Interviewer: The target is a thioredoxin family protein from Winogradskyella: MKNFLALIIICLVSSSSFSQNIEWEKDYPTALKKAQERKKVLIIYFNDRTNASMERLIKKEIFKSKAFKDISKNSTGLLIESPDNTEKYKFNSRVTSGHNPDKIFPSIKVINYKTNTRLPLLKEFKPSDIEGFLTQLKKLQK

The starting minibinder is: QSIIRIIFRIMFQLFFQLLRQLARSRNLSREQIQQMYEMFIDIRIMFAARFADAADDDDDEEEEEQEEEEEEALRELLA

Modelled complex:
Amino acid sequence: MKNFLALIIICLVSSSSFSQNIEWEKDYPTALKKAQERKKVLIIYFNDRTNASMERLIKKEIFKSKAFKDISKNSTGLLIESPDNTEKYKFNSRVTSGHNPDKIFPSIKVINYKTNTRLPLLKEFKPSDIEGFLTQLKKLQK
Amino acid sequence: QSIIRIIFRIMFQLFFQLLRQLARSRNLSREQIQQMYEMFIDIRIMFAARFADAADDDDDEEEEEQEEEEEEALRELLA
């Protein structure tokens, strides 16, 4: 009984990790180093947790999509939770000013350092916006 | 270290001035200038991240304010 329950817990944790696929860094220097050395696609997710319904939509329609899961294998995630610096995360302001100057949360920026390709900031999430974004992600993989 | 920062600051100022001249001349499309601008911004952030070793918050804040002013000036030219 206890051994079977432990196996179920391990499977659940593994399934949860697999379903998200991308590991979100919050420290920009760490994310930048990883993207430049190994996982050449940097995905910057601007999310200040003020719009839970849009957060759920993004997770369902983008992060769980095949196109996003496929590119995540070669991607470094950077989560920017505020347009302002904190004592721990001192580059929020510069990253926001550079890639999200209108401070739109949530939004998504994608940079491919292998090809030096930069997608437009995804800041609206109508079905056509999402489909266009996923099409662009598929092109980055080629 | 401090001389390397000065050299990069000068390089970034010169490159930024080049981007403004290209935007005024209209030799490149607005989309091409925008892509160069985003690449320049990304490089400047990467430099700040790699050489932000000493905790010098006042200097960093002044640099961020100057960077924002330069970026806004270019964005207005591209508008």
């Amino acid at each position: 009984m206890k051994n079977f329950l432990a196996l179920i817990i391990i499977c659940l944790v593994s399934s949860s990790s697999f379903s998200q696929n991308i590991e979100w860094e919050k420290d920009y220097p760490t994310a930048l180093k990883k993207a430049q050395e190994r996982k050449k696609v940097l995905i910057i997710y601007f999310n200040d947790r003020t719009n839970a319904s849009m957060e759920r939509l993004i997770k369902k329609e983008i992060f769980k999509s095949k196109a996003f899961k496929d590119i995540s294998k070669n991607s470094t995630g950077l989560l920017i939770e505020s347009p302002d610096n904190t004592e721990k995360y001192k580059f929020n302001s510069r990253v926001t000013s550079g890639h999200n100057p209108d401070k739109i949360f949530p939004s998504i920026k994608v940079i491919n350092y292998k090809t030096n390709t930069r997608l437009p900031l995804l800041k609206e999430f109508k079905p056509s916006d999402i489909e266009g974004f996923l099409t662009q992600l598929k092109k980055l993989q080629k | 270290q401090s001389i390397i920062r000065i050299i990069f600051r000068i390089m970034f100022q010169l490159f930024f001035q080049l981007l403004r001249q290209l935007a005024r001349s209209r030799n490149l499309s607005r989309e091409q200038i925008q892509q160069m601008y985003e690449m320049f911004i990304d490089i400047r952030i990467m430099f700040a991240a790699r050489f932000a070793d000493a905790a010098d918050d006042d200097d960093d804040e002044e640099e961020e304010e100057q960077e924002e002013e330069e970026e806004e000036a270019l964005r207005e030219l591209l508008a």

Where do they meet?

Designer: Binder helix 2 lies across target Y28, P29, L32, F91 and V95, reaching H99, K109, Y113 and R118. Binder helix 3 brings glutamates to target R94 and S97. Every structure and effect here is predicted, and none is measured. Each trial mutates the reference, the best binder so far.

Interviewer: Binder Y37 has no stable partner, while E64 hydrogen-bonds to target N85 and packs against R94 in a salt bridge. Does Y37W with E64A leave binding unchanged?

Designer: No, predicted binding goes down, and no reliable pose emerges. Losing the glutamate's charge and reach may be responsible, though the tryptophan could contribute.

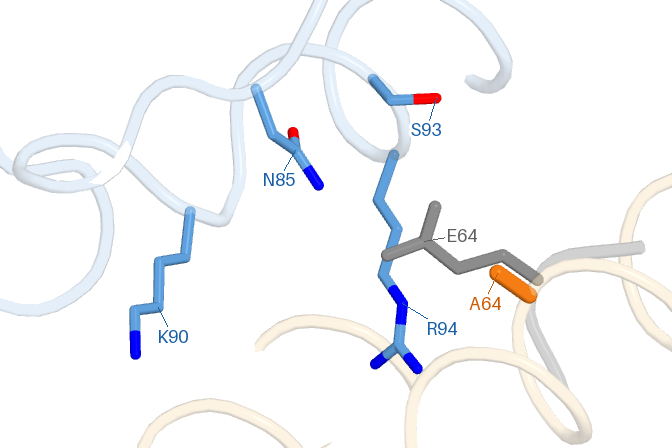
E64A near target N85 and R94, with the old side chain gray, the new one orange and target residues blue. Only one of the repeated predictions is pictured each time, with dashes for its possible hydrogen bonds; the text follows the consensus of the predictions, so the two can differ.

Interviewer: Binder A49 nestles against target Y28, P29 and F91, and E67 pairs with target R94. Does A49H with E67V disrupt association?

Designer: Yes, modelled association is disrupted, leaving the binder's placement uncertain. Histidine may crowd a snug spot, and valine cannot form a salt bridge.

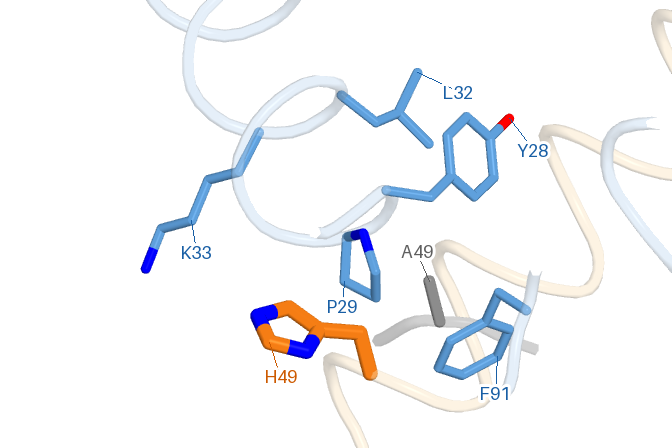
A49H beside target Y28, P29 and F91.

Interviewer: Binder E38 forms a salt bridge with target K109, and I45 rests on target Y28, R94 and V95. Tell me what E38Q with I45Y does to affinity.

Designer: It lowers predicted affinity. There is no dependable pose, but glutamine gives up the charge and tyrosine may be too bulky.

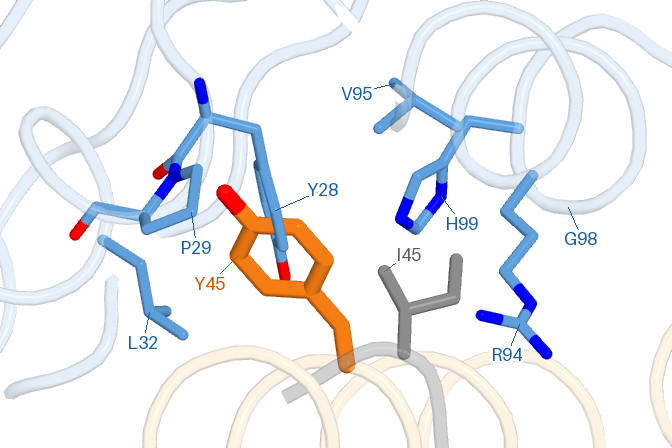
I45Y overlaid on the earlier pose, near target Y28, R94 and V95.

Interviewer: Binder E64 and E67 both pair with target R94, and E64 also bonds to target N85. Does the E64K, E67D variant weaken or strengthen association?

Designer: It is predicted to weaken it, with the new contacts unresolved. Lysine probably repels the arginine, and the shorter aspartate may struggle to reach it.

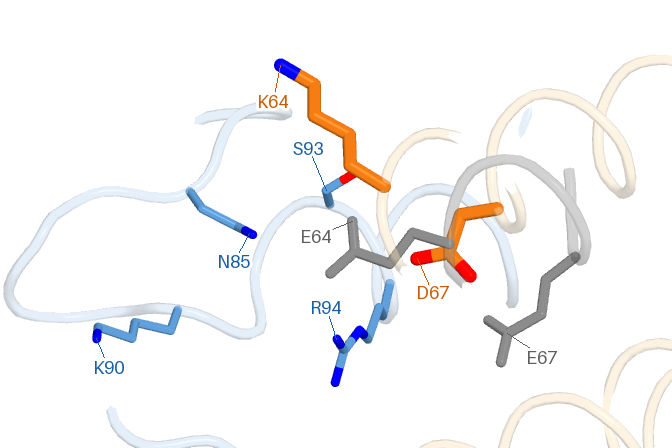
E64K and E67D near target N85 and R94.

Interviewer: Binder Y37 lacks a steady contact, D60 grazes target R94, and E64 engages target N85 and R94. Could Y37W, D60L and E64A give a tighter hold?

Designer: No, the computed hold stays similar, so the reference stands. W37 finds no partner, L60 brushes target F91 and R94, and A64 keeps only its packing against R94. Binder E71 loses its bond to target S97. The same variant without D60L fares worse, so leucine seems to compensate.

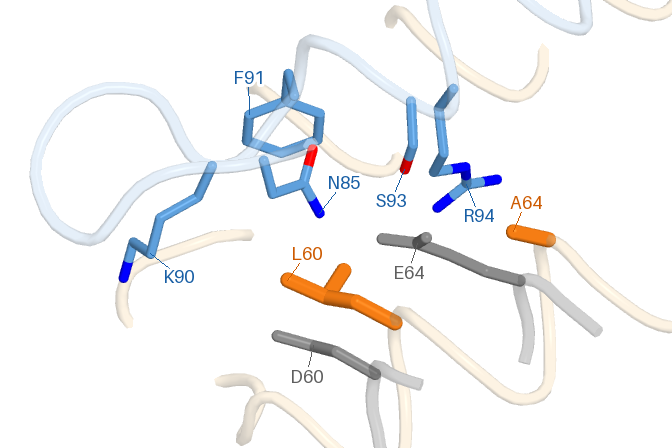
E64A and D60L near target N85, F91 and R94.

Interviewer: Binder E38 pairs with target K109. Binder D42 hydrogen-bonds to target H99 and Y113 and forms a salt bridge with R118. In your view, does E38K with D42H make the binder stick better?

Designer: No, it makes predicted binding worse, with no trustworthy pose. Both acids face positive residues, so reversing one charge and removing the other plausibly spoils the match.

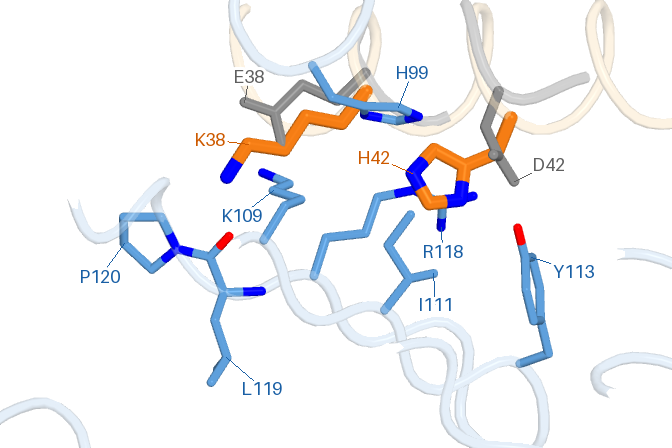
D42H and E38K overlaid on the earlier pose, near target H99, K109, Y113 and R118.

Interviewer: Binder M46 lies against target L32 and Y113, D60 grazes target R94, and E68 skims target S93 and S97. Do M46Q, D60L and E68I leave binding unchanged?

Designer: No, predicted binding goes up greatly, and this becomes the reference. Q46 still touches target L32 and hydrogen-bonds to target Q36. L60 makes a backbone hydrogen bond with target R94, I68 packs against target S97, and binder R75 gains a bond to that serine's backbone. Glutamine may suit the patch's polar edge while helix 3 settles closer, but no mutation can take sole credit.

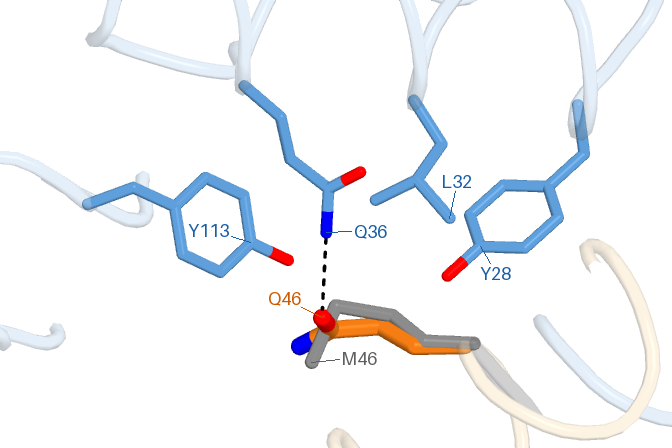
M46Q among target L32, Q36 and Y113.

Interviewer: Binder D42 meets target H99, Y113 and R118, and A49 meets target Y28, P29 and F91. Does D42E with A49H disrupt association?

Designer: Yes, predicted association is severely disrupted, and the binder cannot be placed reliably. The charge survives, but both side chains grow, which suggests crowding.

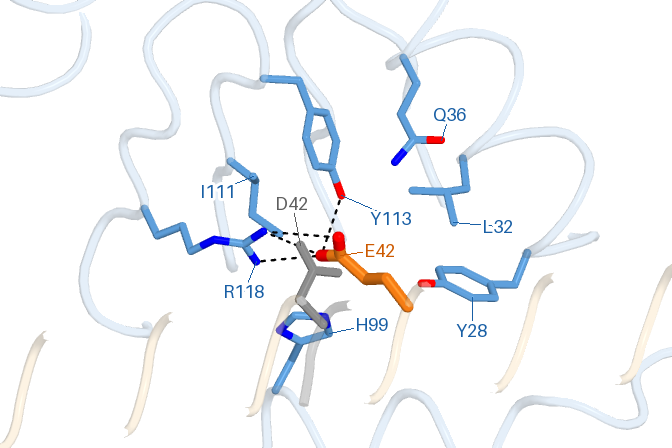
D42E near target H99, Y113 and R118.

Interviewer: Binder E38 and D42 pair with target K109 and R118, while E63 now only brushes target R94. Tell me what E38Q, D42S and E63Q do to affinity.

Designer: They lower computed affinity sharply. No convincing pose remains, and the loss of the helix 2 salt bridges is a likely cause.

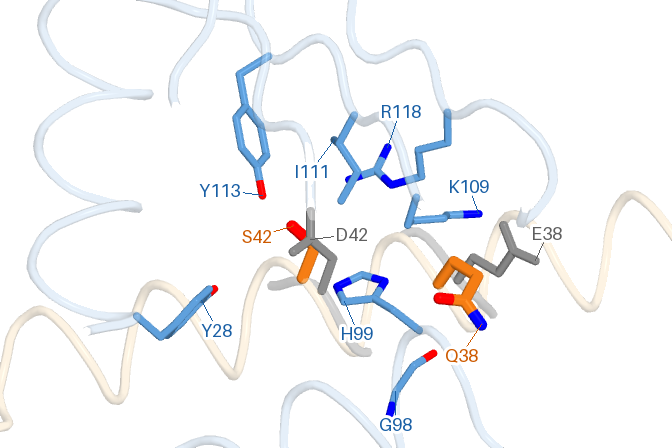
D42S and E38Q overlaid on the earlier pose, near target K109, Y113 and R118.

Interviewer: Binder A48 touches target F91 and R94, R50 hydrogen-bonds to target Q36, and E63 skims target R94. Does the A48V, R50A, E63D variant weaken or strengthen association?

Designer: It strengthens modelled association and becomes the reference. V48 keeps the same partners, A50 has no lasting contact, and D63 stays marginal. Valine may fill the space more fully, though the contacts don't establish that. The R50 bond appears dispensable here.

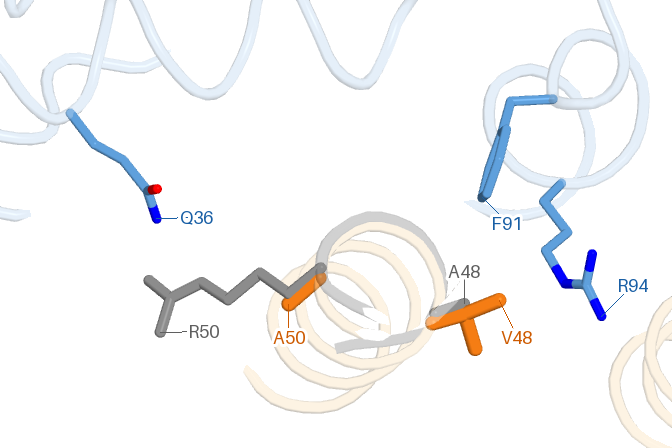
A48V and R50A near target Q36, F91 and R94.

Interviewer: Binder A52 sits on target F91, and E71 hydrogen-bonds to target S97. Could A52E with E71A give a tighter hold?

Designer: No, a far looser hold is predicted. E52 only grazes target K90, A71 scarcely reaches target S97, and binder I68 loses its packing there. A charge probably suits the aromatic surface poorly, and the lost hydrogen bond may have steadied helix 3.

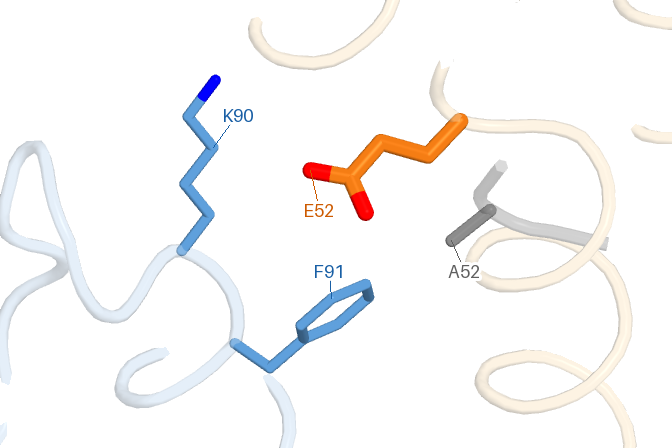
A52E beside target K90 and F91.

Interviewer: Binder D42 engages target H99, Y113 and R118, E64 holds target N85 and R94, and R75 leans on target P101. Would you expect D42E, E64A and R75Q to make the binder stick better?

Designer: No, predicted binding is much worse, and the pose is uncertain. A longer acid may fit poorly at 42, while alanine cannot make E64's polar bonds. The part R75Q plays is unclear.

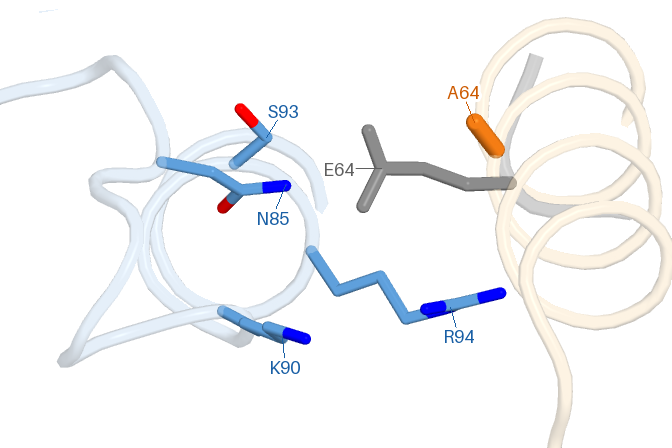
E64A overlaid on the earlier pose, near target N85 and R94.

Interviewer: Binder I41 rests on target G98, and D57 forms a salt bridge with target K90. Does I41V with D57E leave binding unchanged?

Designer: No, computed binding goes up, making this the reference. V41 still covers target G98, while E57 keeps the salt bridge and adds packing against target K90. Its extra methylene may let it lie along the lysine, although valine could also help.

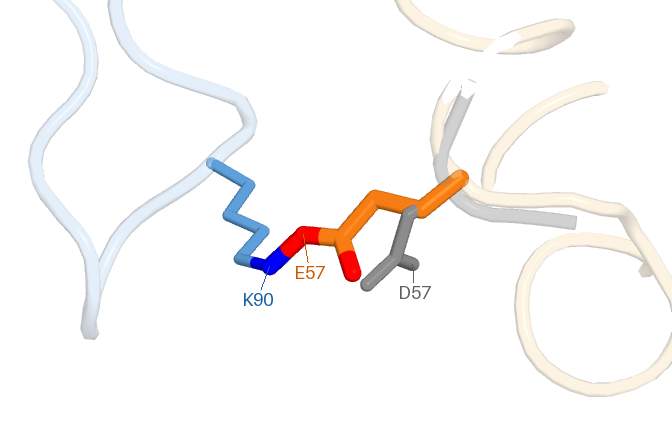
D57E beside target K90.

Interviewer: Binder I43 has no regular target partner, A49 fits against target Y28, P29 and F91, and E64 bonds to target N85 and R94. Do I43Q, A49H and E64A disrupt association?

Designer: Yes, association is predicted to suffer badly, with no credible pose. Crowding at 49 and lost polar bonds at 64 are plausible causes, and I43Q might disturb the binder's own packing.

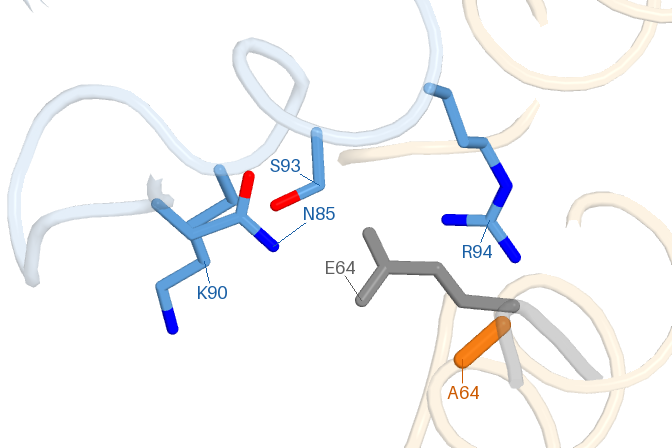
E64A overlaid on the earlier pose, among target N85, K90, S93 and R94.

Interviewer: Binder D42 bonds to target H99, Y113 and R118, I45 contacts target Y28, R94 and V95, and A49 contacts target Y28, P29 and F91. Tell me what D42E, I45V and A49H do to affinity.

Designer: They lower predicted affinity greatly. E42 keeps the polar bonds and adds target L32, V45 trades target V95 for P29 and F91, and H49 loses target Y28. Binder Y37 and E38 gain contacts along target S97 to H99, but binder M39, V48 and A52 lose their packing against target R118, R94 and F91, respectively. Helix 2 seems to shift into a poorer fit.

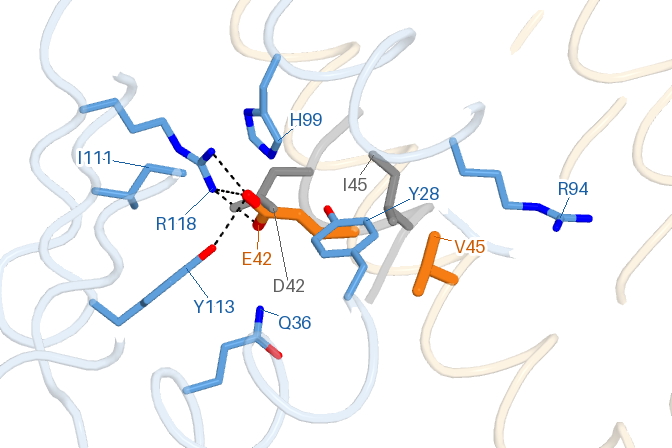
D42E and I45V near target Y28, R94, H99, Y113 and R118.

Interviewer: Binder E38 pairs with target K109, and E64 with target N85 and R94. Does the E38D, E64G variant weaken or strengthen association?

Designer: It weakens modelled association markedly, leaving the contacts undetermined. Aspartate may fall short of the lysine, while glycine removes a side chain and tends to destabilize helices.

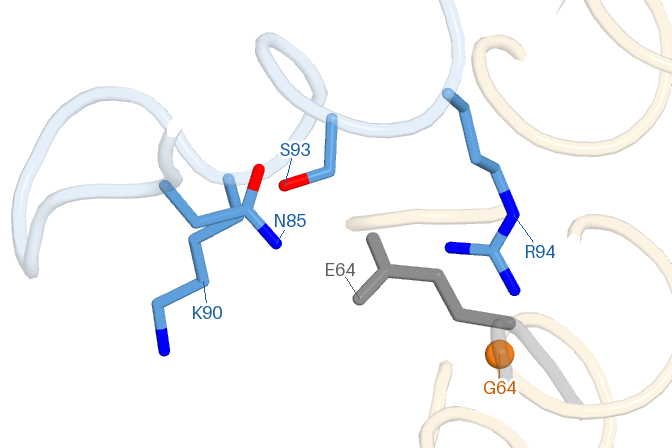
E64G overlaid on the earlier pose, near target N85 and R94.

Interviewer: Binder M39 lies along target R118, E67 pairs with target R94, and E71 bonds to target S97. Could M39D, E67Q and E71L give a tighter hold?

Designer: No, the expected hold is far looser, with no settled pose. Any attraction between aspartate and the arginine probably fails to repay the lost packing, salt bridge and hydrogen bond.

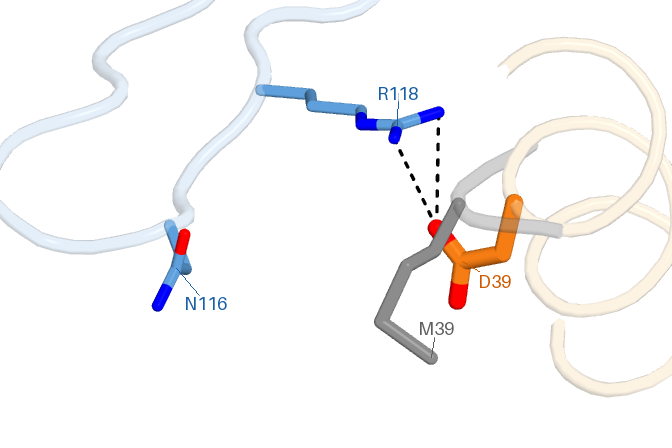
M39D near target N116 and R118.

Interviewer: Which design comes out best overall?

Designer: The one carrying I41V, M46Q, A48V, R50A, D57E, D60L, E63D and E68I. Its predicted binding is far better than the starting design's, and its interface is modelled with confidence: QSIIRIIFRIMFQLFFQLLRQLARSRNLSREQIQQMYEMFVDIRIQFVAAFADAADEDDLEEDEEQEIEEEEALRELLA

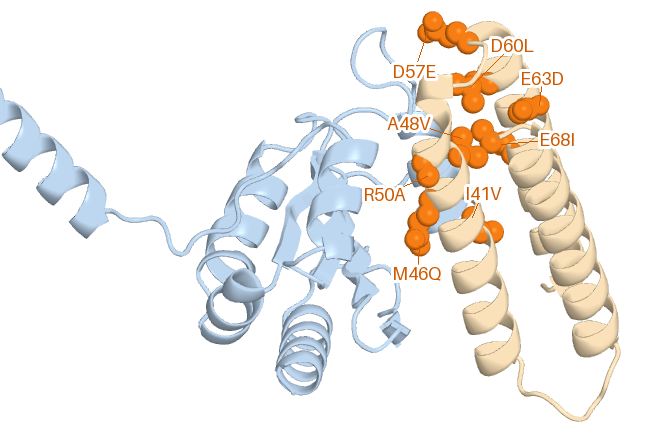
The final complex, with the target pale blue, the binder pale orange and side chains that differ from the start as orange spheres.

Interviewer: What does this target want from a binder?

Designer: The predictions favor compact nonpolar side chains on binder helix 2: V41 over target G98, and I45, V48, A49 and A52 across the surface around target Y28 and F91. Binder Q46 adds an amide for target Q36, and M39 packs along target R118.

Around that core, they favor acids facing the target's basic residues: binder E38 to K109, D42 to R118 and the neighboring H99 and Y113, E57 to K90, and E64 and E67 to R94. On helix 3 they also favor leucine at 60, with nonpolar I68 and hydrogen-bonding E71 and R75 at target S97.

They discourage bulky rings at binder 45 and 49, a charge at 52, replacing D42 even with glutamate, and stripping out the interface acids. Because the mutations come in groups, each single-position preference remains an inference.